Biochemist: What surface does this nanobody cover on its target, the ABM domain-containing protein from Microbulbifer?

Structural biologist: A mostly helical face, with small and hydrophobic side chains among charged ones. The structures are predicted, and every outcome is computed from them rather than measured.

Biochemist: The target sequence is: MIYVLIEREIAPDMQSNYEQAARKLLNHAYRTVGFIEGQTYTAKENPLRRFTLSKWQSDLHWEHWYTSEERRGQMALLKPMLKEDERITILEAASE

The starting nanobody, numbered sequentially along its chain, is: EVQLVESGGGLVQAGGSLRLSCVASGIISDIYPIAWYRQPPGNERDWVATIGEDMIFYADSVKGRFTVSRDNAKNTLYLQMNSLEPEDTATYYCWDAYDDIWGQGTLVTVSS

Modelled complex:
Amino acid sequence: MIYVLIEREIAPDMQSNYEQAARKLLNHAYRTVGFIEGQTYTAKENPLRRFTLSKWQSDLHWEHWYTSEERRGQMALLKPMLKEDERITILEAASE
Amino acid sequence: EVQLVESGGGLVQAGGSLRLSCVASGIISDIYPIAWYRQPPGNERDWVATIGEDMIFYADSVKGRFTVSRDNAKNTLYLQMNSLEPEDTATYYCWDAYDDIWGQGTLVTVSS
């Protein structure tokens, strides 16, 4: 079991476009083998900052999705709408 | 590998219209996004519009004036530009998002 945190900042005036394209990306992720669950968040102080926390069966399932042609195509829709490249952090349960 | 060739650029008066074409010389899947970008003289390349499988997106500066369409039978992407302004003067490029491949560009000059 792993968690994946994705951080994005939406470029100015792109929020509506981003939300439409990101919804489609999330729908594709939901159907991917190894996807368990996910939730998207907005930073309270900046509505253009978006966070997705998703749970995957393994690193291998996440890597297969992350490098897939399907994700690559969907990310190409998002690319013009981002201020900068997304930041991805792979997480596992802490022993604490 | 896909090669992209833009055409249809030229000189046009403000308020005029032009239609640009981007012809692909390889296999293009209609599920991968293709986009138009433009580079004004002396400036960075700006995004104009993207057409995906079932969604089309436009930059705010061109909404209502520009229309993207695709003819899959001809492997061609179109950009219909109406109500052109001098600020639309640029070299226009098409971009294949899947292979990260750019065309050579077509120059559009809009005169006052």

How do they meet?

Structural biologist: In the binder's CDR2, F57 lies against target N17, Q20, A21, L77 and M81, M55 touches Q20 and K24, and D54 forms a salt bridge with K24. From CDR1, P33 rests on target G73, A76 and L77. Binder Y32 and Y98 hydrogen-bond to target E69, while framework W47 meets target M14 and P80.

Biochemist: How does the candidate P33V/A97D/D99N compare with the start?

Structural biologist: It ranks better and becomes the working design. In CDR3, A97 only grazes target A76, whereas D97 packs against it and forms a salt bridge with R72. V33 keeps proline's contacts with target G73 and A76 but loses L77, and binder Y32 stops packing on E69. Position 99 has no steady contact either way. The new charge pair plausibly helps, but no replacement is isolated.

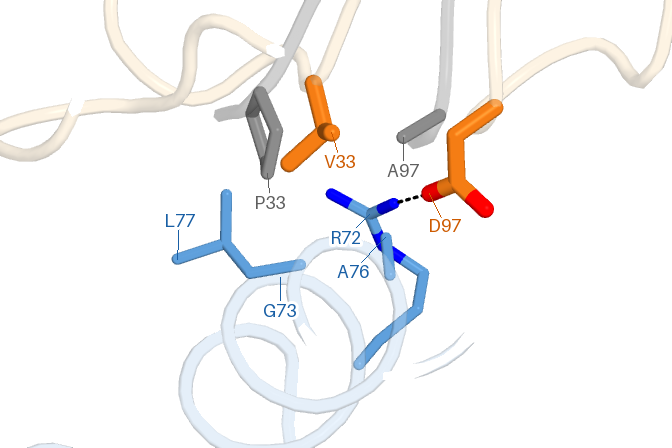
P33V and A97D are shown near target R72, G73, A76 and L77, with old side chains gray, new ones orange and target residues blue. Each close-up shows one of several predicted models, with close polar atoms joined by dashes; the text goes by what most predictions agree on, which may be fewer bonds.

Biochemist: What about V33I/F57S/Y98W?

Structural biologist: A large predicted loss, with no reliable placement on the target. Serine is probably too small to cover F57's patch around target L77 and M81. The other replacements add bulk where the binder meets G73, A76 and R72, so the blame may be shared.

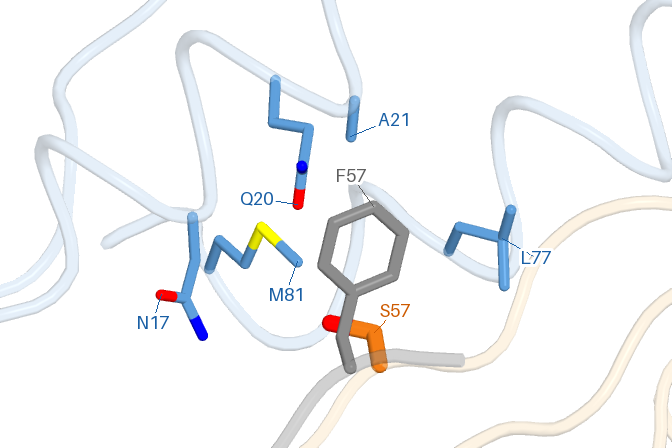
F57S is shown with target N17, Q20, A21, L77 and M81.

Biochemist: And F57R/Y58K/D97V?

Structural biologist: It ranks far worse, and its pose is uncertain. Arginine brings charge to F57's partly hydrophobic patch, and valine cannot reproduce D97's salt bridge with target R72. Binder Y58 bonds to target N17 through backbone, so lysine's effect there is harder to judge.

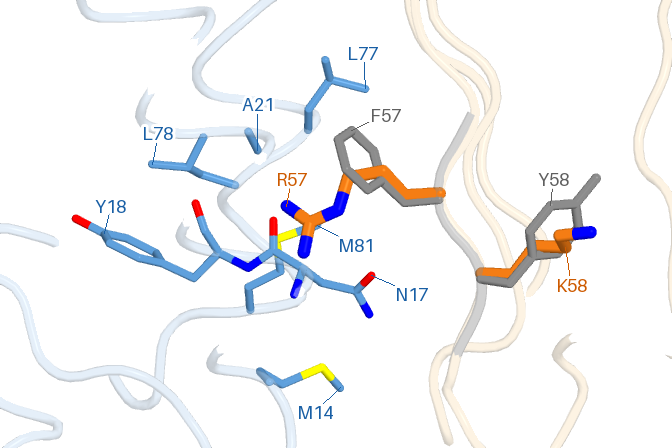
F57R and Y58K are laid onto the earlier design's pose near target N17, A21, L77 and M81.

Biochemist: How does D54T/M55V/D97Y fare?

Structural biologist: It comes out far behind in the prediction, without a trustworthy complex. The acids that pair with target K24 and R72 both go, and valine has less reach than M55, which lies against K24. Any of these could contribute.

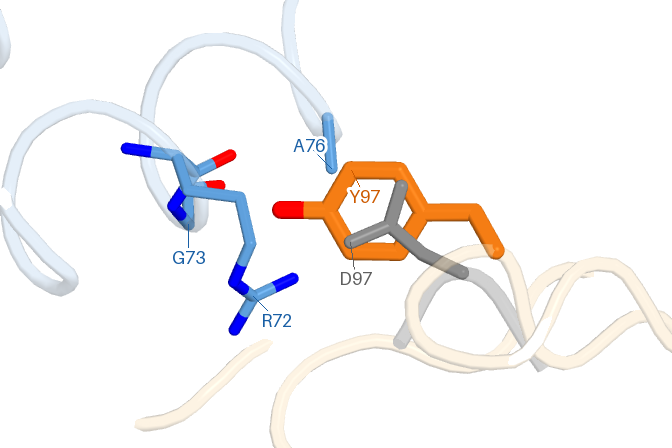
D97Y is overlaid on the earlier design's pose beside target R72, G73 and A76.

Biochemist: What happens with D54P/F57Y/Y98P?

Structural biologist: This is predicted to be very damaging, and no clear pose emerges. Prolines remove the acid facing target K24 and the ring against R72, and may distort both binder loops. Their presence obscures the effect of the added hydroxyl at 57.

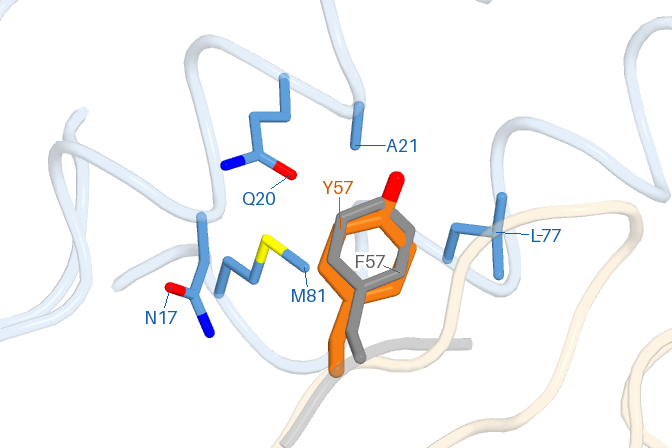
F57Y appears among target N17, Q20, A21, L77 and M81.

Biochemist: And the combination D54T/F57S/D97Q?

Structural biologist: Another large predicted loss, with the binder's position unresolved. Threonine and glutamine can hydrogen-bond, but lack the charge that pairs with target K24 and R72. Serine also gives up F57's broad packing surface.

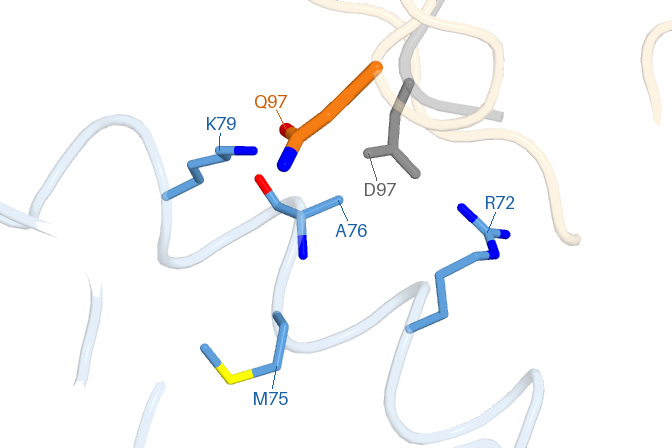
D97Q is placed on the earlier design's pose near target R72, M75, A76 and K79.

Biochemist: Where does V33I/D54L/D97T land?

Structural biologist: Far behind in the prediction, with no dependable pose. F57 is intact, so retaining it is not enough. The salt bridges to target K24 and R72 are both forfeited, and isoleucine may crowd G73 and A76, but these effects cannot be separated.

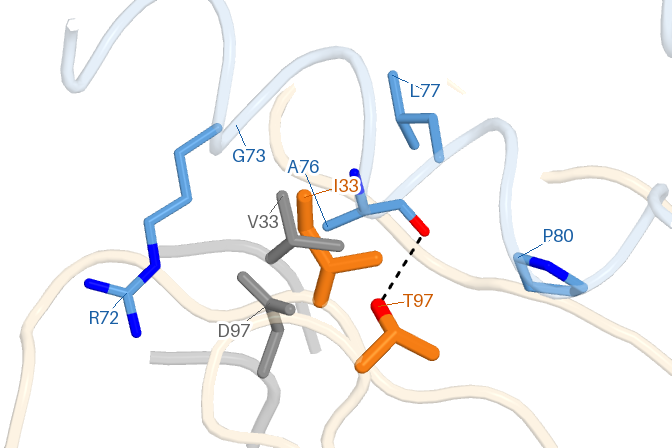
D97T and V33I are drawn with target R72, G73, A76, L77 and P80.

Biochemist: What does V33R/T50R/D97K do?

Structural biologist: It ranks much worse and finds no convincing placement. Long, positive side chains replace V33 against target G73 and A76, T50 at the edge of L77 and P80, and D97 opposite R72. Crowding and charge repulsion are both plausible.

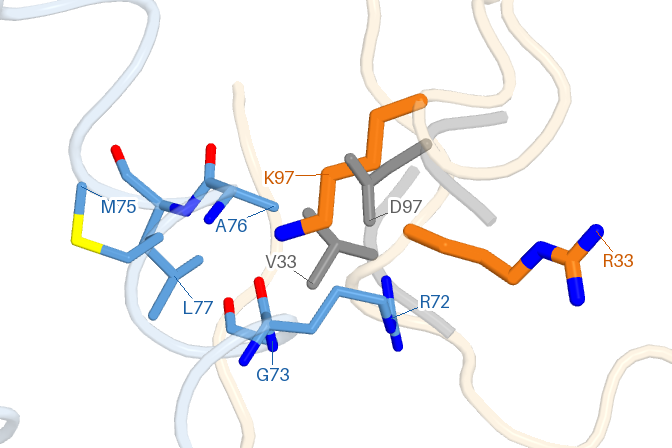
D97K and V33R are laid onto the earlier design's pose near target R72, G73, A76 and L77.

Biochemist: How about I31L/V33L/F57W?

Structural biologist: The predicted loss is large, and the docking is uncertain. Binder I31 has no steady contact to lose. The other replacements stay hydrophobic but enlarge side chains already touching the target helices, which suggests that shape matters as well as chemistry.

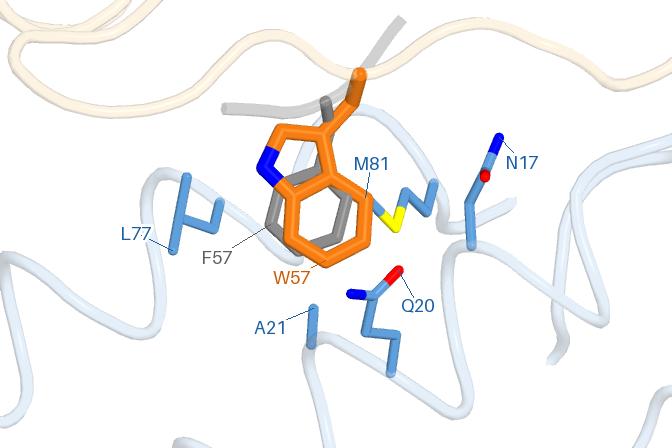
F57W is shown beside target N17, Q20, A21, L77 and M81.

Biochemist: And F57H on its own?

Structural biologist: It ranks far worse, with no reliable pose, and here the replacement is isolated. Histidine retains a ring, but a smaller, more polar one. I infer that target A21, L77 and M81 favor phenylalanine's nonpolar face. Losing F57 could also account for much of the earlier losses involving it.

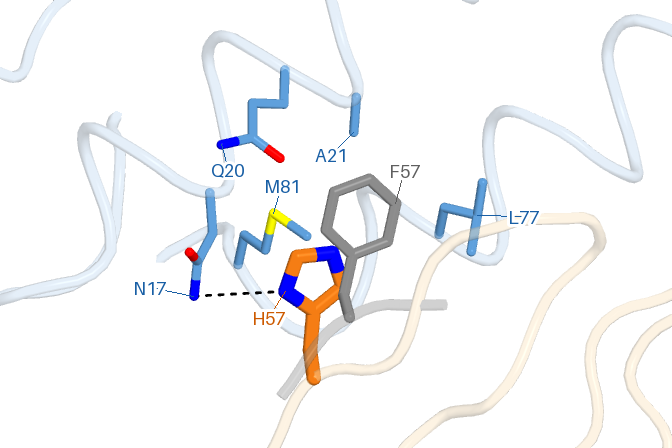
F57H is drawn against target N17, Q20, A21, L77 and M81.

Biochemist: What about D97Y alone?

Structural biologist: It is predicted to be strongly damaging. Tyrosine packs on target R72, A76 and K79, and binder Y98 gains hydrogen bonds to the backbone of E69 and G73, but the salt bridge with R72 disappears. The lost charge or added bulk may be responsible; extra contacts do not guarantee a better rank.

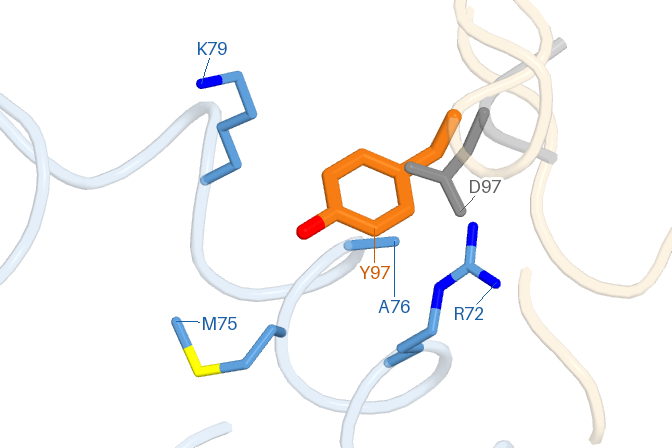
D97Y is shown with target R72, M75, A76 and K79.

Biochemist: How does F57Y/D97G/Y98D compare?

Structural biologist: It comes out far behind in the prediction, with no settled pose. Glycine removes the side chain paired with target R72, and aspartate replaces the ring resting on it. Moving the acid along CDR3 brings no rescue, although F57Y's hydroxyl could be a problem itself.

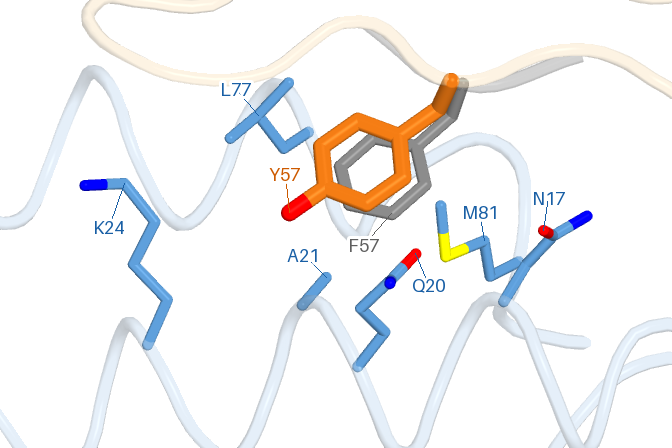
F57Y appears with target N17, Q20, A21, K24, L77 and M81.

Biochemist: What does M55I do?

Structural biologist: It comes out ahead in the prediction and is carried into the working design. Where methionine touches target K24, isoleucine touches both K24 and L77, and binder V33 now reaches L77 too. The branched, less flexible side chain probably fits better between the target's helices.

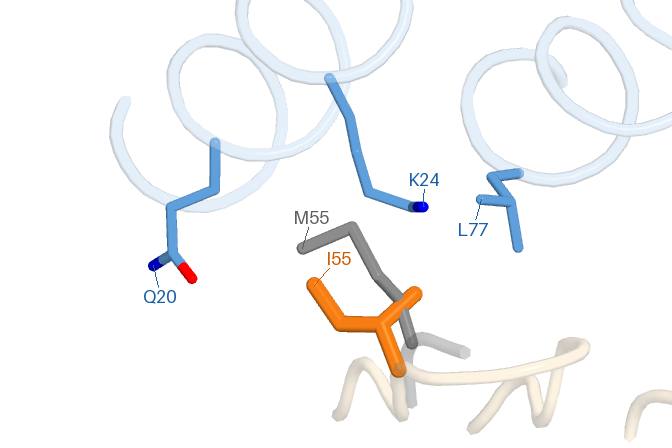
M55I is shown near target Q20, K24 and L77.

Biochemist: And D30R/Y32K/D97T?

Structural biologist: A predicted gain, so all three join the working design. D97, by now paired with target R72 and K79, gives up those salt bridges. T97 instead packs on A76, K79 and P80, hydrogen-bonds to A76's backbone, and makes a backbone hydrogen bond with K79. Binder Y98 gains packing on target G73 and A76 and a backbone bond with R72, while V33 loses G73 and Y58 loses its bond to N17.

Binder positions 30 and 32 have no steady contacts before or after. A closer CDR3 fit is the likely explanation, though T97 is not isolated. Position 97 evidently need not be acidic, and the earlier loss with D97T may stem from V33I or D54L.

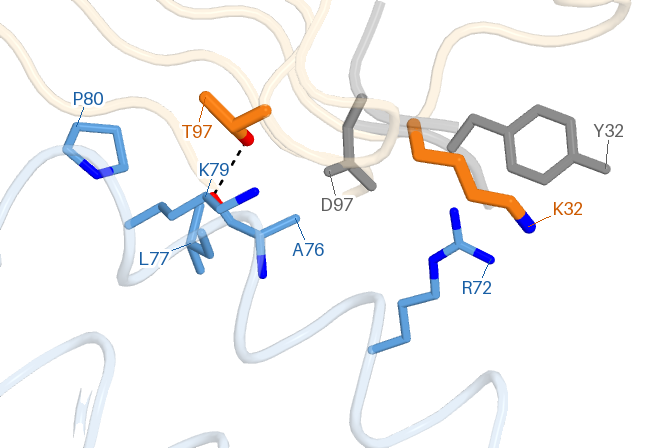
D97T and Y32K are shown with target R72, A76, L77, K79 and P80.

Biochemist: What happens with V33I/F57R/T97I?

Structural biologist: It ranks far worse and cannot be placed reliably. Isoleucine at 97 lacks threonine's hydroxyl for bonding to the target backbone, while at 33 it adds bulk against A76 and L77. Arginine again displaces F57 from target A21 and M81, which might suffice alone.

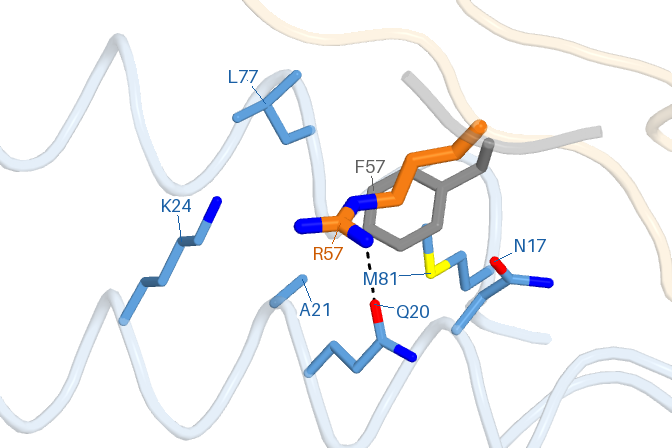
F57R is drawn among target N17, Q20, A21, K24, L77 and M81.

Biochemist: How does W95Y fare?

Structural biologist: It comes out behind in the prediction. In CDR3, W95 packs on target K79 and P80, whereas tyrosine makes no steady contact. Binder T97 loses its hydrogen bonds and I55 its contact with target Q20, although Y58 regains its bond to N17. The larger ring seems both to reach the target and to support the neighboring fit.

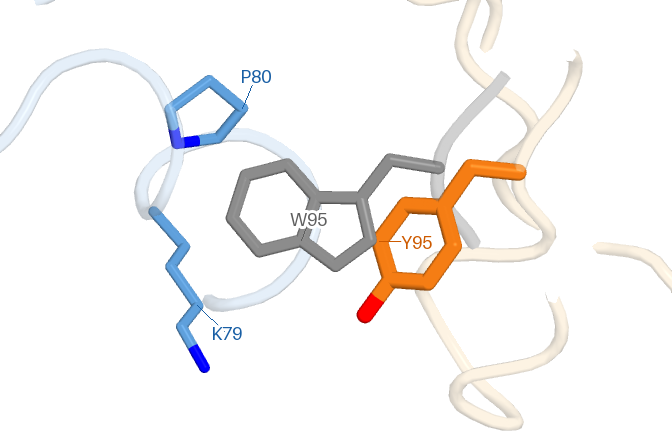
W95Y is shown beside target K79 and P80.

Biochemist: And D54R/Y98L/D100T?

Structural biologist: It is predicted to be very damaging, with no credible pose. Arginine sets a positive charge opposite target K24. Leucine cannot supply Y98's side-chain hydrogen bond to E69, or its flat ring along R72, G73 and A76. Binder D100 only brushes target K79, making it a weaker suspect.

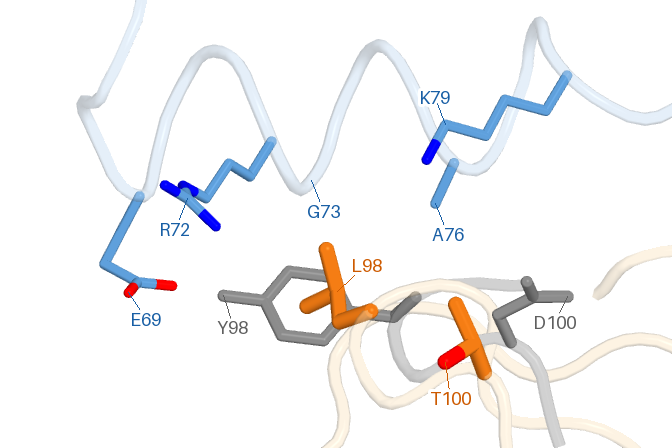
Y98L and D100T are drawn near target E69, R72, G73, A76 and K79.

Biochemist: What about F57L/T97N/N99D?

Structural biologist: It ranks worse. L57 keeps target Q20 and M81 but loses N17 and A21. N97 retains only packing on A76, without threonine's hydrogen bonds, and position 99 loses a faint contact with R72. Binder V33 and Y98 also lose packing, while W47 and Y58 gain contacts. Leucine seems a partial substitute for phenylalanine, but its share of the loss is unknown.

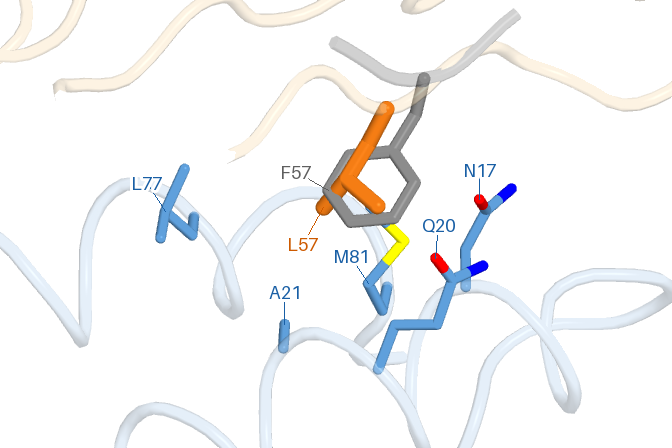
F57L is shown with target N17, Q20, A21, L77 and M81.

Biochemist: Which design is best overall?

Structural biologist: The one carrying D30R/Y32K/P33V/M55I/A97T/D99N relative to the start. It ranks far better than the starting nanobody, with a moderately confident predicted interface.

Its sequence is: EVQLVESGGGLVQAGGSLRLSCVASGIISRIKVIAWYRQPPGNERDWVATIGEDIIFYADSVKGRFTVSRDNAKNTLYLQMNSLEPEDTATYYCWDTYNDIWGQGTLVTVSS

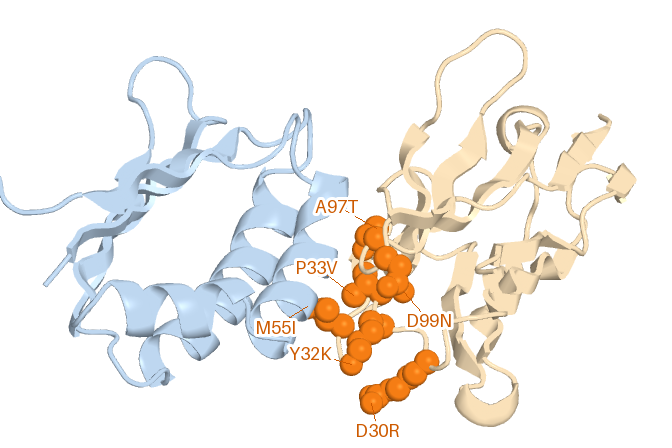
The final complex has the target in pale blue, the binder in pale orange and side chains differing from the start as orange spheres.

Biochemist: So what does this target want from a binder?

Structural biologist: The predictions favor close nonpolar packing with well-placed polar bonds around it. The clearest evidence supports binder F57 against target N17, Q20, A21 and M81, branched I55 against K24 and L77, and W95's large ring on K79 and P80.

Combined replacements also support compact V33 on target A76 and L77, acidic D54 opposite K24, and Y98 lying along the helix and bonding to E69. At binder position 97, they favor a small polar side chain, with threonine bonding to the target backbone in the best design.

The predictions argue against a polar ring at 57, tyrosine at 97 and a smaller ring at 95. Less directly, they discourage enlarging 33, removing the acid at 54, or placing positive charges opposite target K24 and R72.